Client: Which surface of the target does this nanobody cover?

Consultant: The target is an anti-sigma factor antagonist from Gammaproteobacteria. The binder covers one helix and the loop after it, part of a second helix, and a strand and turn near the N-terminus. Every structure and verdict here comes from computation, with no affinity measured.

Client: The target sequence is: MTIKHQGAVAIIEPQRKRIDASFAIKFREDVVALVEQGQKKLVLNMTNVEFIDSSGLGAVVSIMKVIGGNQNLTLCYVKDSVLAVFKLTRMDKIFIILPNEEEAVARLQP

The starting nanobody is: QVQLVESGGGSVQPGGSLRLSCVVSGYTFGVRGVGWFRQVPGKGLEWVSGISFSRGSTYYADSVKGRFTISQDNAKNTVYLQMNSLKPEDTAMYYCAAVKKRPGSDAYDFYWGKGTQVTVSS

How do they meet?

Consultant: Numbering runs sequentially along each chain, without an antibody scheme. Target Glu36 is central, contacted by all three CDR loops, while the binder's framework lies against target Gly7, Ala8 and Gly38. Each round alters the best binder so far, called the template.

Client: Round one changes Arg32 to Tyr in CDR1 and Tyr108 to Leu in CDR3. What happens?

Consultant: The pair is predicted to be severely damaging. Both original residues lie against target Glu36, and Tyr108 also hydrogen-bonds to it while touching target Val35 and Val66. Leucine cannot supply that bond, which may matter, but the variant has no reliable placement to inspect.

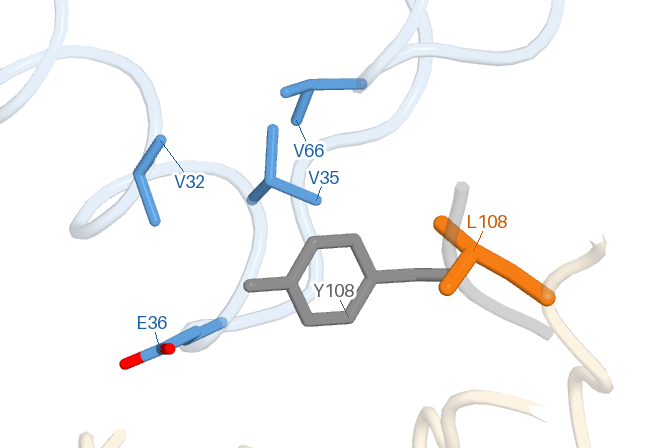
Tyr108 to Leu is overlaid on the earlier pose, with the old side chain gray, the new one orange, and target Val32, Val35, Glu36 and Val66 blue. Throughout, dashed lines are the polar contacts of just the one model drawn; a bond that most other predictions lack is treated as absent in the text.

Client: What about Val34 to Asp in CDR1, with Tyr108 to Ile?

Consultant: The calculation strongly disfavors them and finds no convincing complex. Isoleucine lacks the tyrosine's ring and hydroxyl. Val34 only grazes target Glu36 and Gln37, but an aspartate there might repel the glutamate or disturb the nanobody's fold.

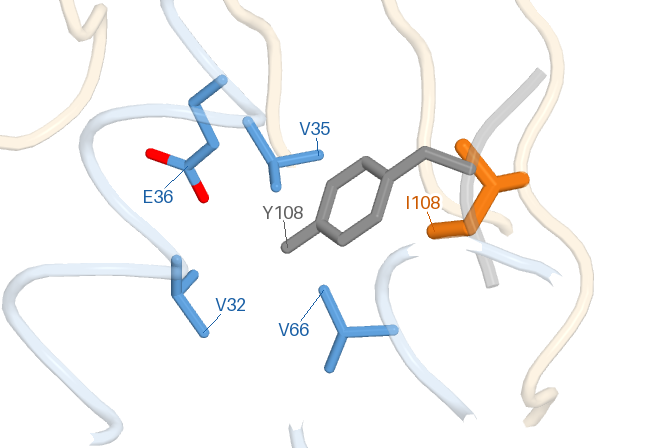
Tyr108 to Ile is overlaid on the earlier pose beside target Val32, Val35, Glu36 and Val66.

Client: And Thr58 to Ile with Tyr59 to Ser, both in CDR2?

Consultant: This is predicted to be beneficial, and both changes enter the template. Tyr59 rests against target Ile3 and His5, whereas the smaller serine hydrogen-bonds to target Gln37. Position 58 only brushes Gln37 either way. The new bond is a plausible cause, though the two changes are not separated.

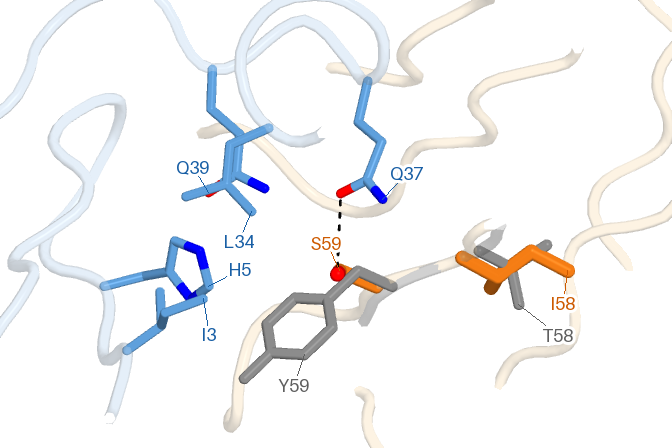
Tyr59 to Ser and Thr58 to Ile appear with target Ile3, His5 and Gln37.

Client: Round four takes Arg32 to Lys and Ser57 to Asn. How does it fare?

Consultant: It is predicted to be highly deleterious. Arg32 touches target Glu36 and Ser57, in CDR2, hydrogen-bonds to target Gln37, but neither replacement keeps a stable contact. Binder Tyr108 also loses its hold on Glu36, and the template's salt bridge from binder Asp106 to target Arg28 disappears. Preserving charge and polarity is apparently not enough.

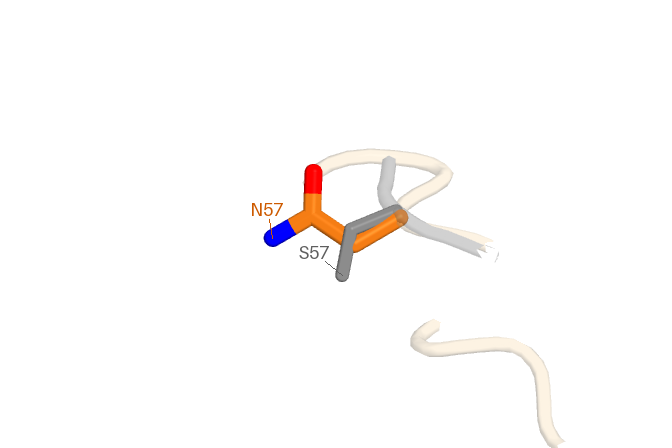
Ser57 to Asn is shown with the old binder overlaid on the new pose and no target residue near enough to draw.

Client: What of Ser52 to Val and Arg55 to Trp in CDR2?

Consultant: They are disfavored by the calculation. Valine touches target Ala33 and Glu36 but gives up serine's hydrogen bond to Glu36. Arg55 forms salt bridges with target Glu29 and Glu36, while tryptophan finds no lasting partner. Binder Ser54's bond to Glu36 and Asp106's salt bridge go too. Hydrophobic groups seem a poor trade beside this acidic patch.

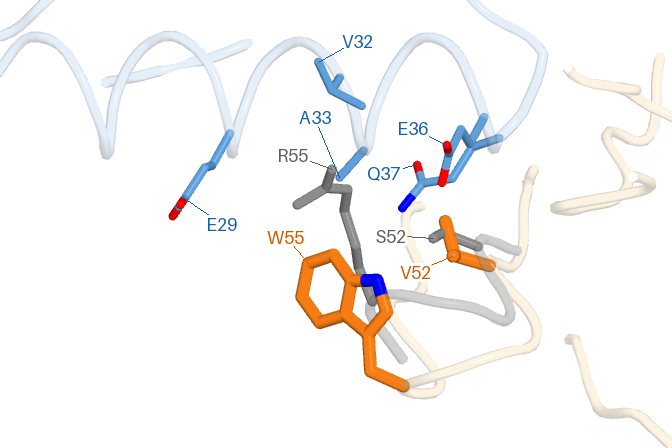
Ser52 to Val and Arg55 to Trp appear with target Glu29, Ala33 and Glu36.

Client: How about Ser52 to Asn with Ile58 to Ser?

Consultant: That is predicted to be very damaging, leaving no dependable binding arrangement. Asparagine may be too long to reproduce serine's bond to target Glu36. Ile58 scarcely reaches the target, so contacts say little about its share.

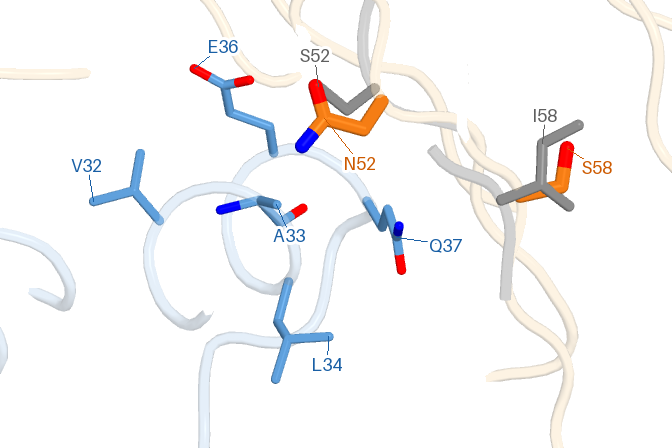
Ser52 to Asn and Ile58 to Ser are overlaid on the earlier pose near target Ala33, Glu36 and Gln37.

Client: Round seven pairs Gly35 to Ser in CDR1 with Ser57 to Arg. What is the verdict?

Consultant: It is heavily disfavored, and the binder's position becomes uncertain. Gly35 just reaches target Gln37, the hydrogen-bond partner of Ser57. Both replacements add bulk, so crowding around that glutamine is a possible explanation.

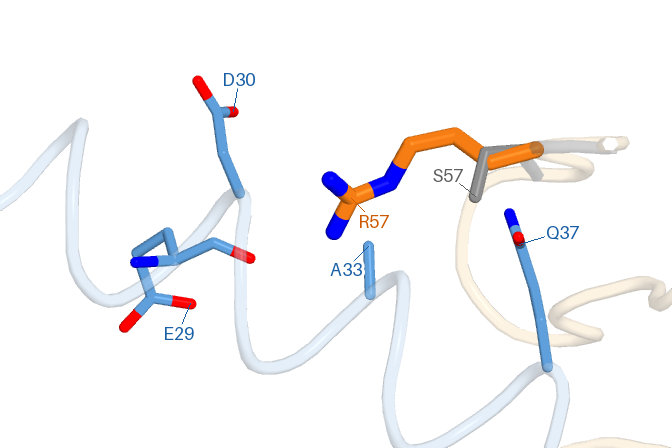
Ser57 to Arg is overlaid on the earlier pose near target Glu29, Asp30, Ala33 and Gln37.

Client: And Ile51 to Leu in CDR2, alongside Ser57 to Asn?

Consultant: The combination is predicted to be deleterious. Position 51 stays marginal to the interface, while Asn57 loses the bond to target Gln37 and merely skims it and Ala33. The setback is smaller than in round four, suggesting that Lys32 contributes there.

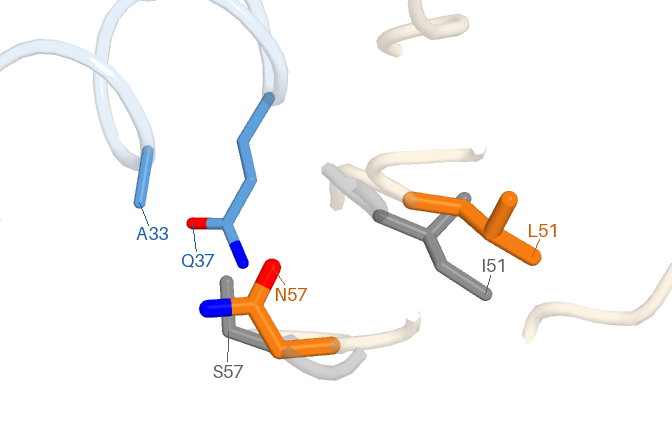
Ser57 to Asn and Ile51 to Leu appear with target Ala33 and Gln37.

Client: What follows from Arg32 to Gly and Arg55 to Lys?

Consultant: They are predicted to be severely deleterious, with no credible complex emerging. Both arginines contact target Glu36. Glycine removes one side chain entirely, and lysine, though positive, may be unable to span target Glu29 and Glu36 as arginine's broad guanidinium group can.

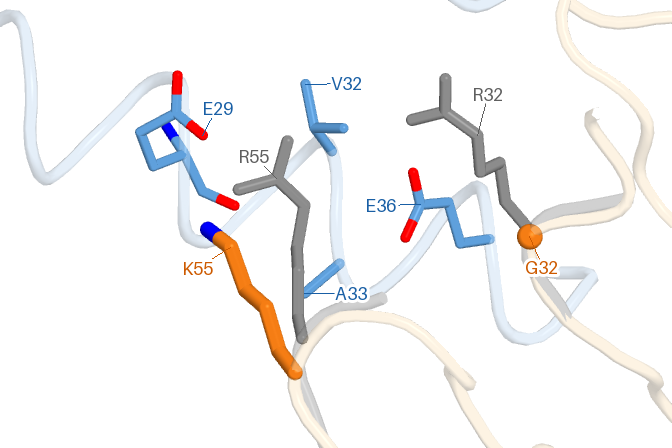
Arg55 to Lys and Arg32 to Gly are overlaid on the earlier pose near target Glu29 and Glu36.

Client: Round ten combines Ile51 to Leu with Tyr108 to Trp. How does that go?

Consultant: The calculation disfavors it. Leu51 again hardly meets the target. Tryptophan lies against target Val32, Val35 and Glu36, but lacks tyrosine's hydrogen bond to Glu36 and its contact with target Val66. An aromatic ring alone may be insufficient, although Leu51 could share the cost.

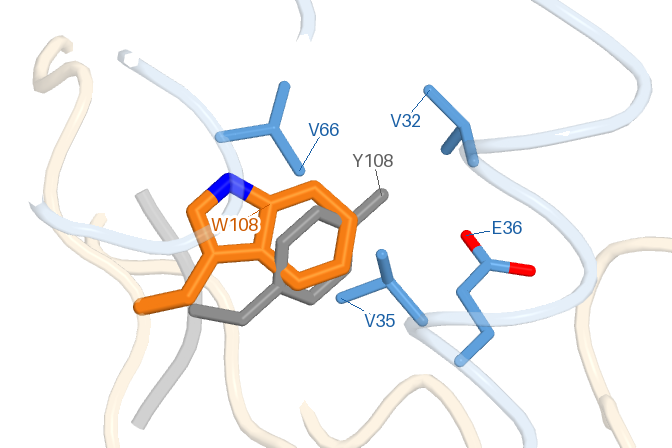
Tyr108 to Trp appears with target Val32, Val35, Glu36 and Val66.

Client: What about Gly33 to Arg in CDR1, with Ser57 to Asp?

Consultant: This is predicted to be highly damaging, and no trustworthy placement results. Gly33 sits at the edge of target Glu36, where arginine may not fit. Aspartate replaces a hydrogen-bond partner of target Gln37 and brings negative charge toward an already acidic helix.

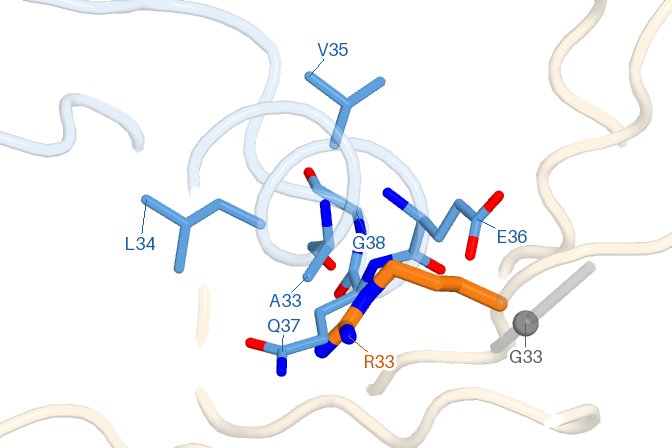
Gly33 to Arg is overlaid on the earlier pose near target Val35, Glu36 and Gln37.

Client: And Ser57 to Thr, with Phe110 to Tyr in CDR3?

Consultant: These are predicted to be advantageous, and the template takes both. Threonine keeps a small hydroxyl side chain and the bond to target Gln37, adding another involving backbone. Tyr110 covers target Gly38 and Lys40 as phenylalanine does, while offering a hydroxyl. Either change could account for the gain, which comes despite losing the salt bridge between binder Asp106 and target Arg28.

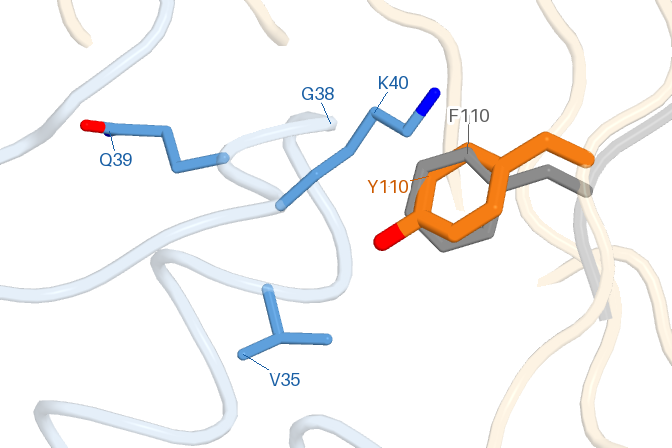
Phe110 to Tyr appears with target Val35, Gly38, Gln39 and Lys40.

Client: Round thirteen makes Val99 to Glu and Tyr110 to Phe, both in CDR3. What results?

Consultant: The calculation strongly disfavors the pair and cannot place the binder with confidence. Val99 lies against target Glu36, so glutamate would probably bring like charges together. Since earlier templates accommodate Phe110, Glu99 is the likelier cause.

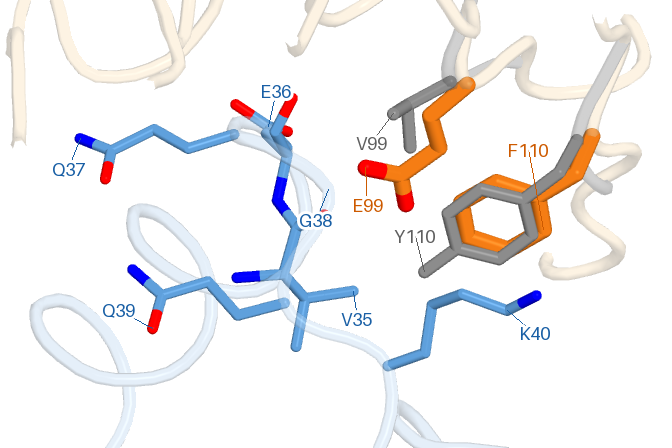
Tyr110 to Phe and Val99 to Glu are overlaid on the earlier pose near target Glu36, Gly38 and Lys40.

Client: How do Val99 to Leu and Asp106 to Glu fare in that loop?

Consultant: They are favored by the calculation and join the template. Leucine extends valine's contact with target Glu36 to Gly38 and Lys40. Asp106 rests against target Lys65 and Val66, whereas Glu106 keeps Lys65, forms a salt bridge with target Arg28 and hydrogen-bonds to target Ser62. Binder Tyr108 also gains contact with target Val32 and backbone hydrogen bonds with Lys40 and Val66. The longer side chains may together seat CDR3 more snugly.

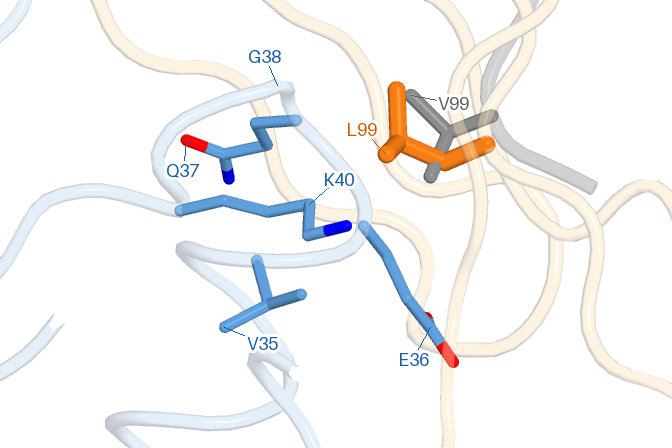
Val99 to Leu appears with target Glu36, Gly38 and Lys40.

Client: What of Gly50 to Lys in CDR2 and Asp109 to Glu in CDR3?

Consultant: They are predicted to be very deleterious, with no reliable complex. Gly50 only grazes target Gln37, and Asp109 target Lys40, so lost contacts do not explain it. There may simply be no room for lysine.

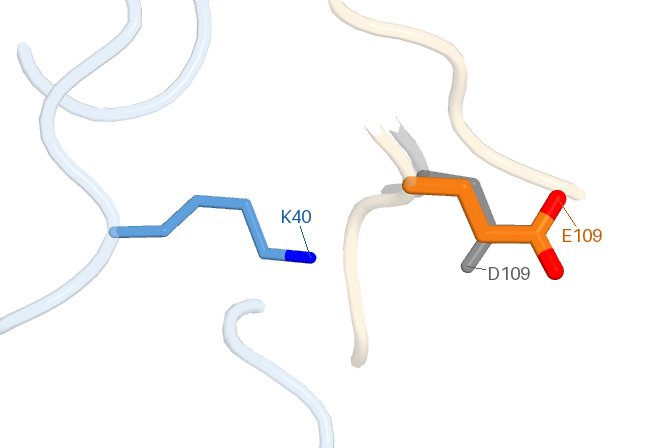
Asp109 to Glu is overlaid on the earlier pose beside target Lys40.

Client: And Thr57 to Val with Asp109 to Ser?

Consultant: This is predicted to be roughly neutral, so the template stays. Valine loses threonine's bonds to target Gln37, but binder Ser59 gains a backbone hydrogen bond to that residue. This, along with valine's similar shape, may compensate. Position 109 remains at the fringe of target Lys40.

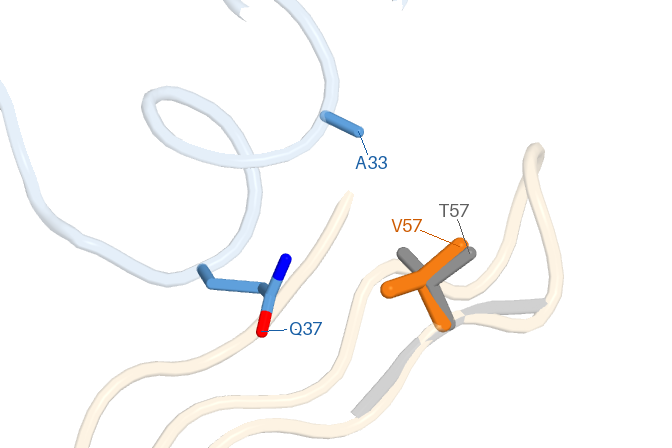
Thr57 to Val appears with target Ala33 and Gln37.

Client: Round seventeen joins Arg32 to Tyr with Ala107 to Thr in CDR3. What happens?

Consultant: It is predicted to be severely damaging. Tyr32 still touches target Glu36, and Thr107 brushes target Lys65 and Val66 as alanine does, plus Gly68. However, binder Glu106 loses its links to target Arg28 and Ser62, suggesting that one or both changes shift CDR3.

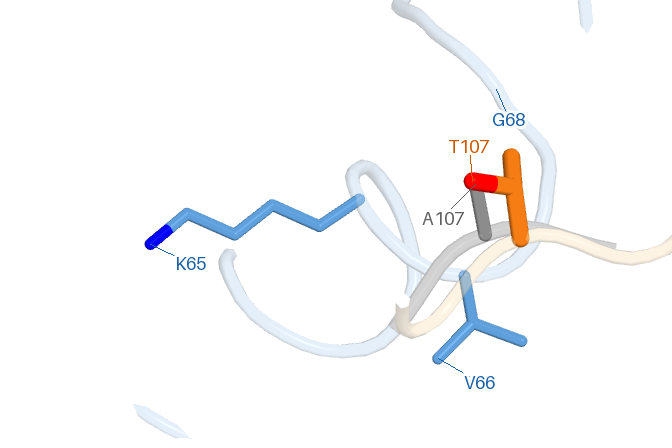
Ala107 to Thr appears with target Lys65, Val66 and Gly68.

Client: Which design is best overall?

Consultant: The template from round fourteen, which the calculation strongly favors over the start and models with a confident interface. It carries Ser57 to Thr, Thr58 to Ile, Tyr59 to Ser, Val99 to Leu, Asp106 to Glu and Phe110 to Tyr.

Its sequence is: QVQLVESGGGSVQPGGSLRLSCVVSGYTFGVRGVGWFRQVPGKGLEWVSGISFSRGTISYADSVKGRFTISQDNAKNTVYLQMNSLKPEDTAMYYCAALKKRPGSEAYDYYWGKGTQVTVSS

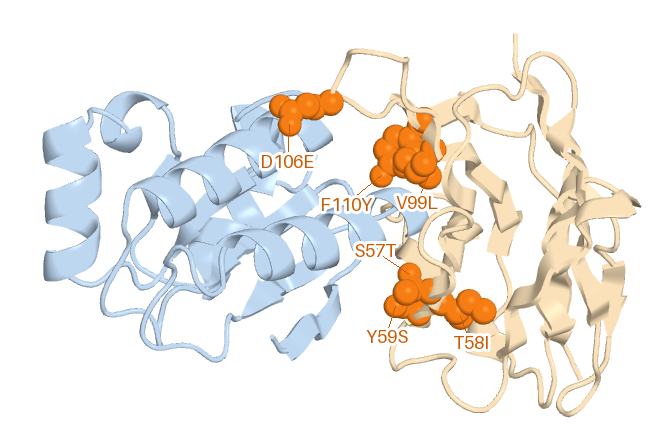
The whole final complex shows the target in pale blue and the binder in pale orange, with side chains that differ from the start as orange spheres.

Client: So what does this target want from a binder?

Consultant: The predictions favor surrounding target Glu36 with binder Arg32 and Arg55 and the hydroxyls of Ser52, Ser54 and Tyr108. Target Gln37 suits small side chains at binder positions 57 and 59, although the hydroxyl at 57 appears dispensable. In CDR3, they favor hydrophobic Leu99, Glu106 reaching target Arg28, and Tyr110, which in the final model hydrogen-bonds to the backbone of target Gly38 and Lys40. Framework Leu45 and Trp47, never varied, pair with the backbone of target Ala8 and Gly7.

Because the changes come in pairs, these individual preferences remain inferences. The predictions argue against replacing the binder's two arginines, Ser52 or Tyr108, enlarging its glycines at 33, 35 and 50, or placing acidic side chains near target Glu36.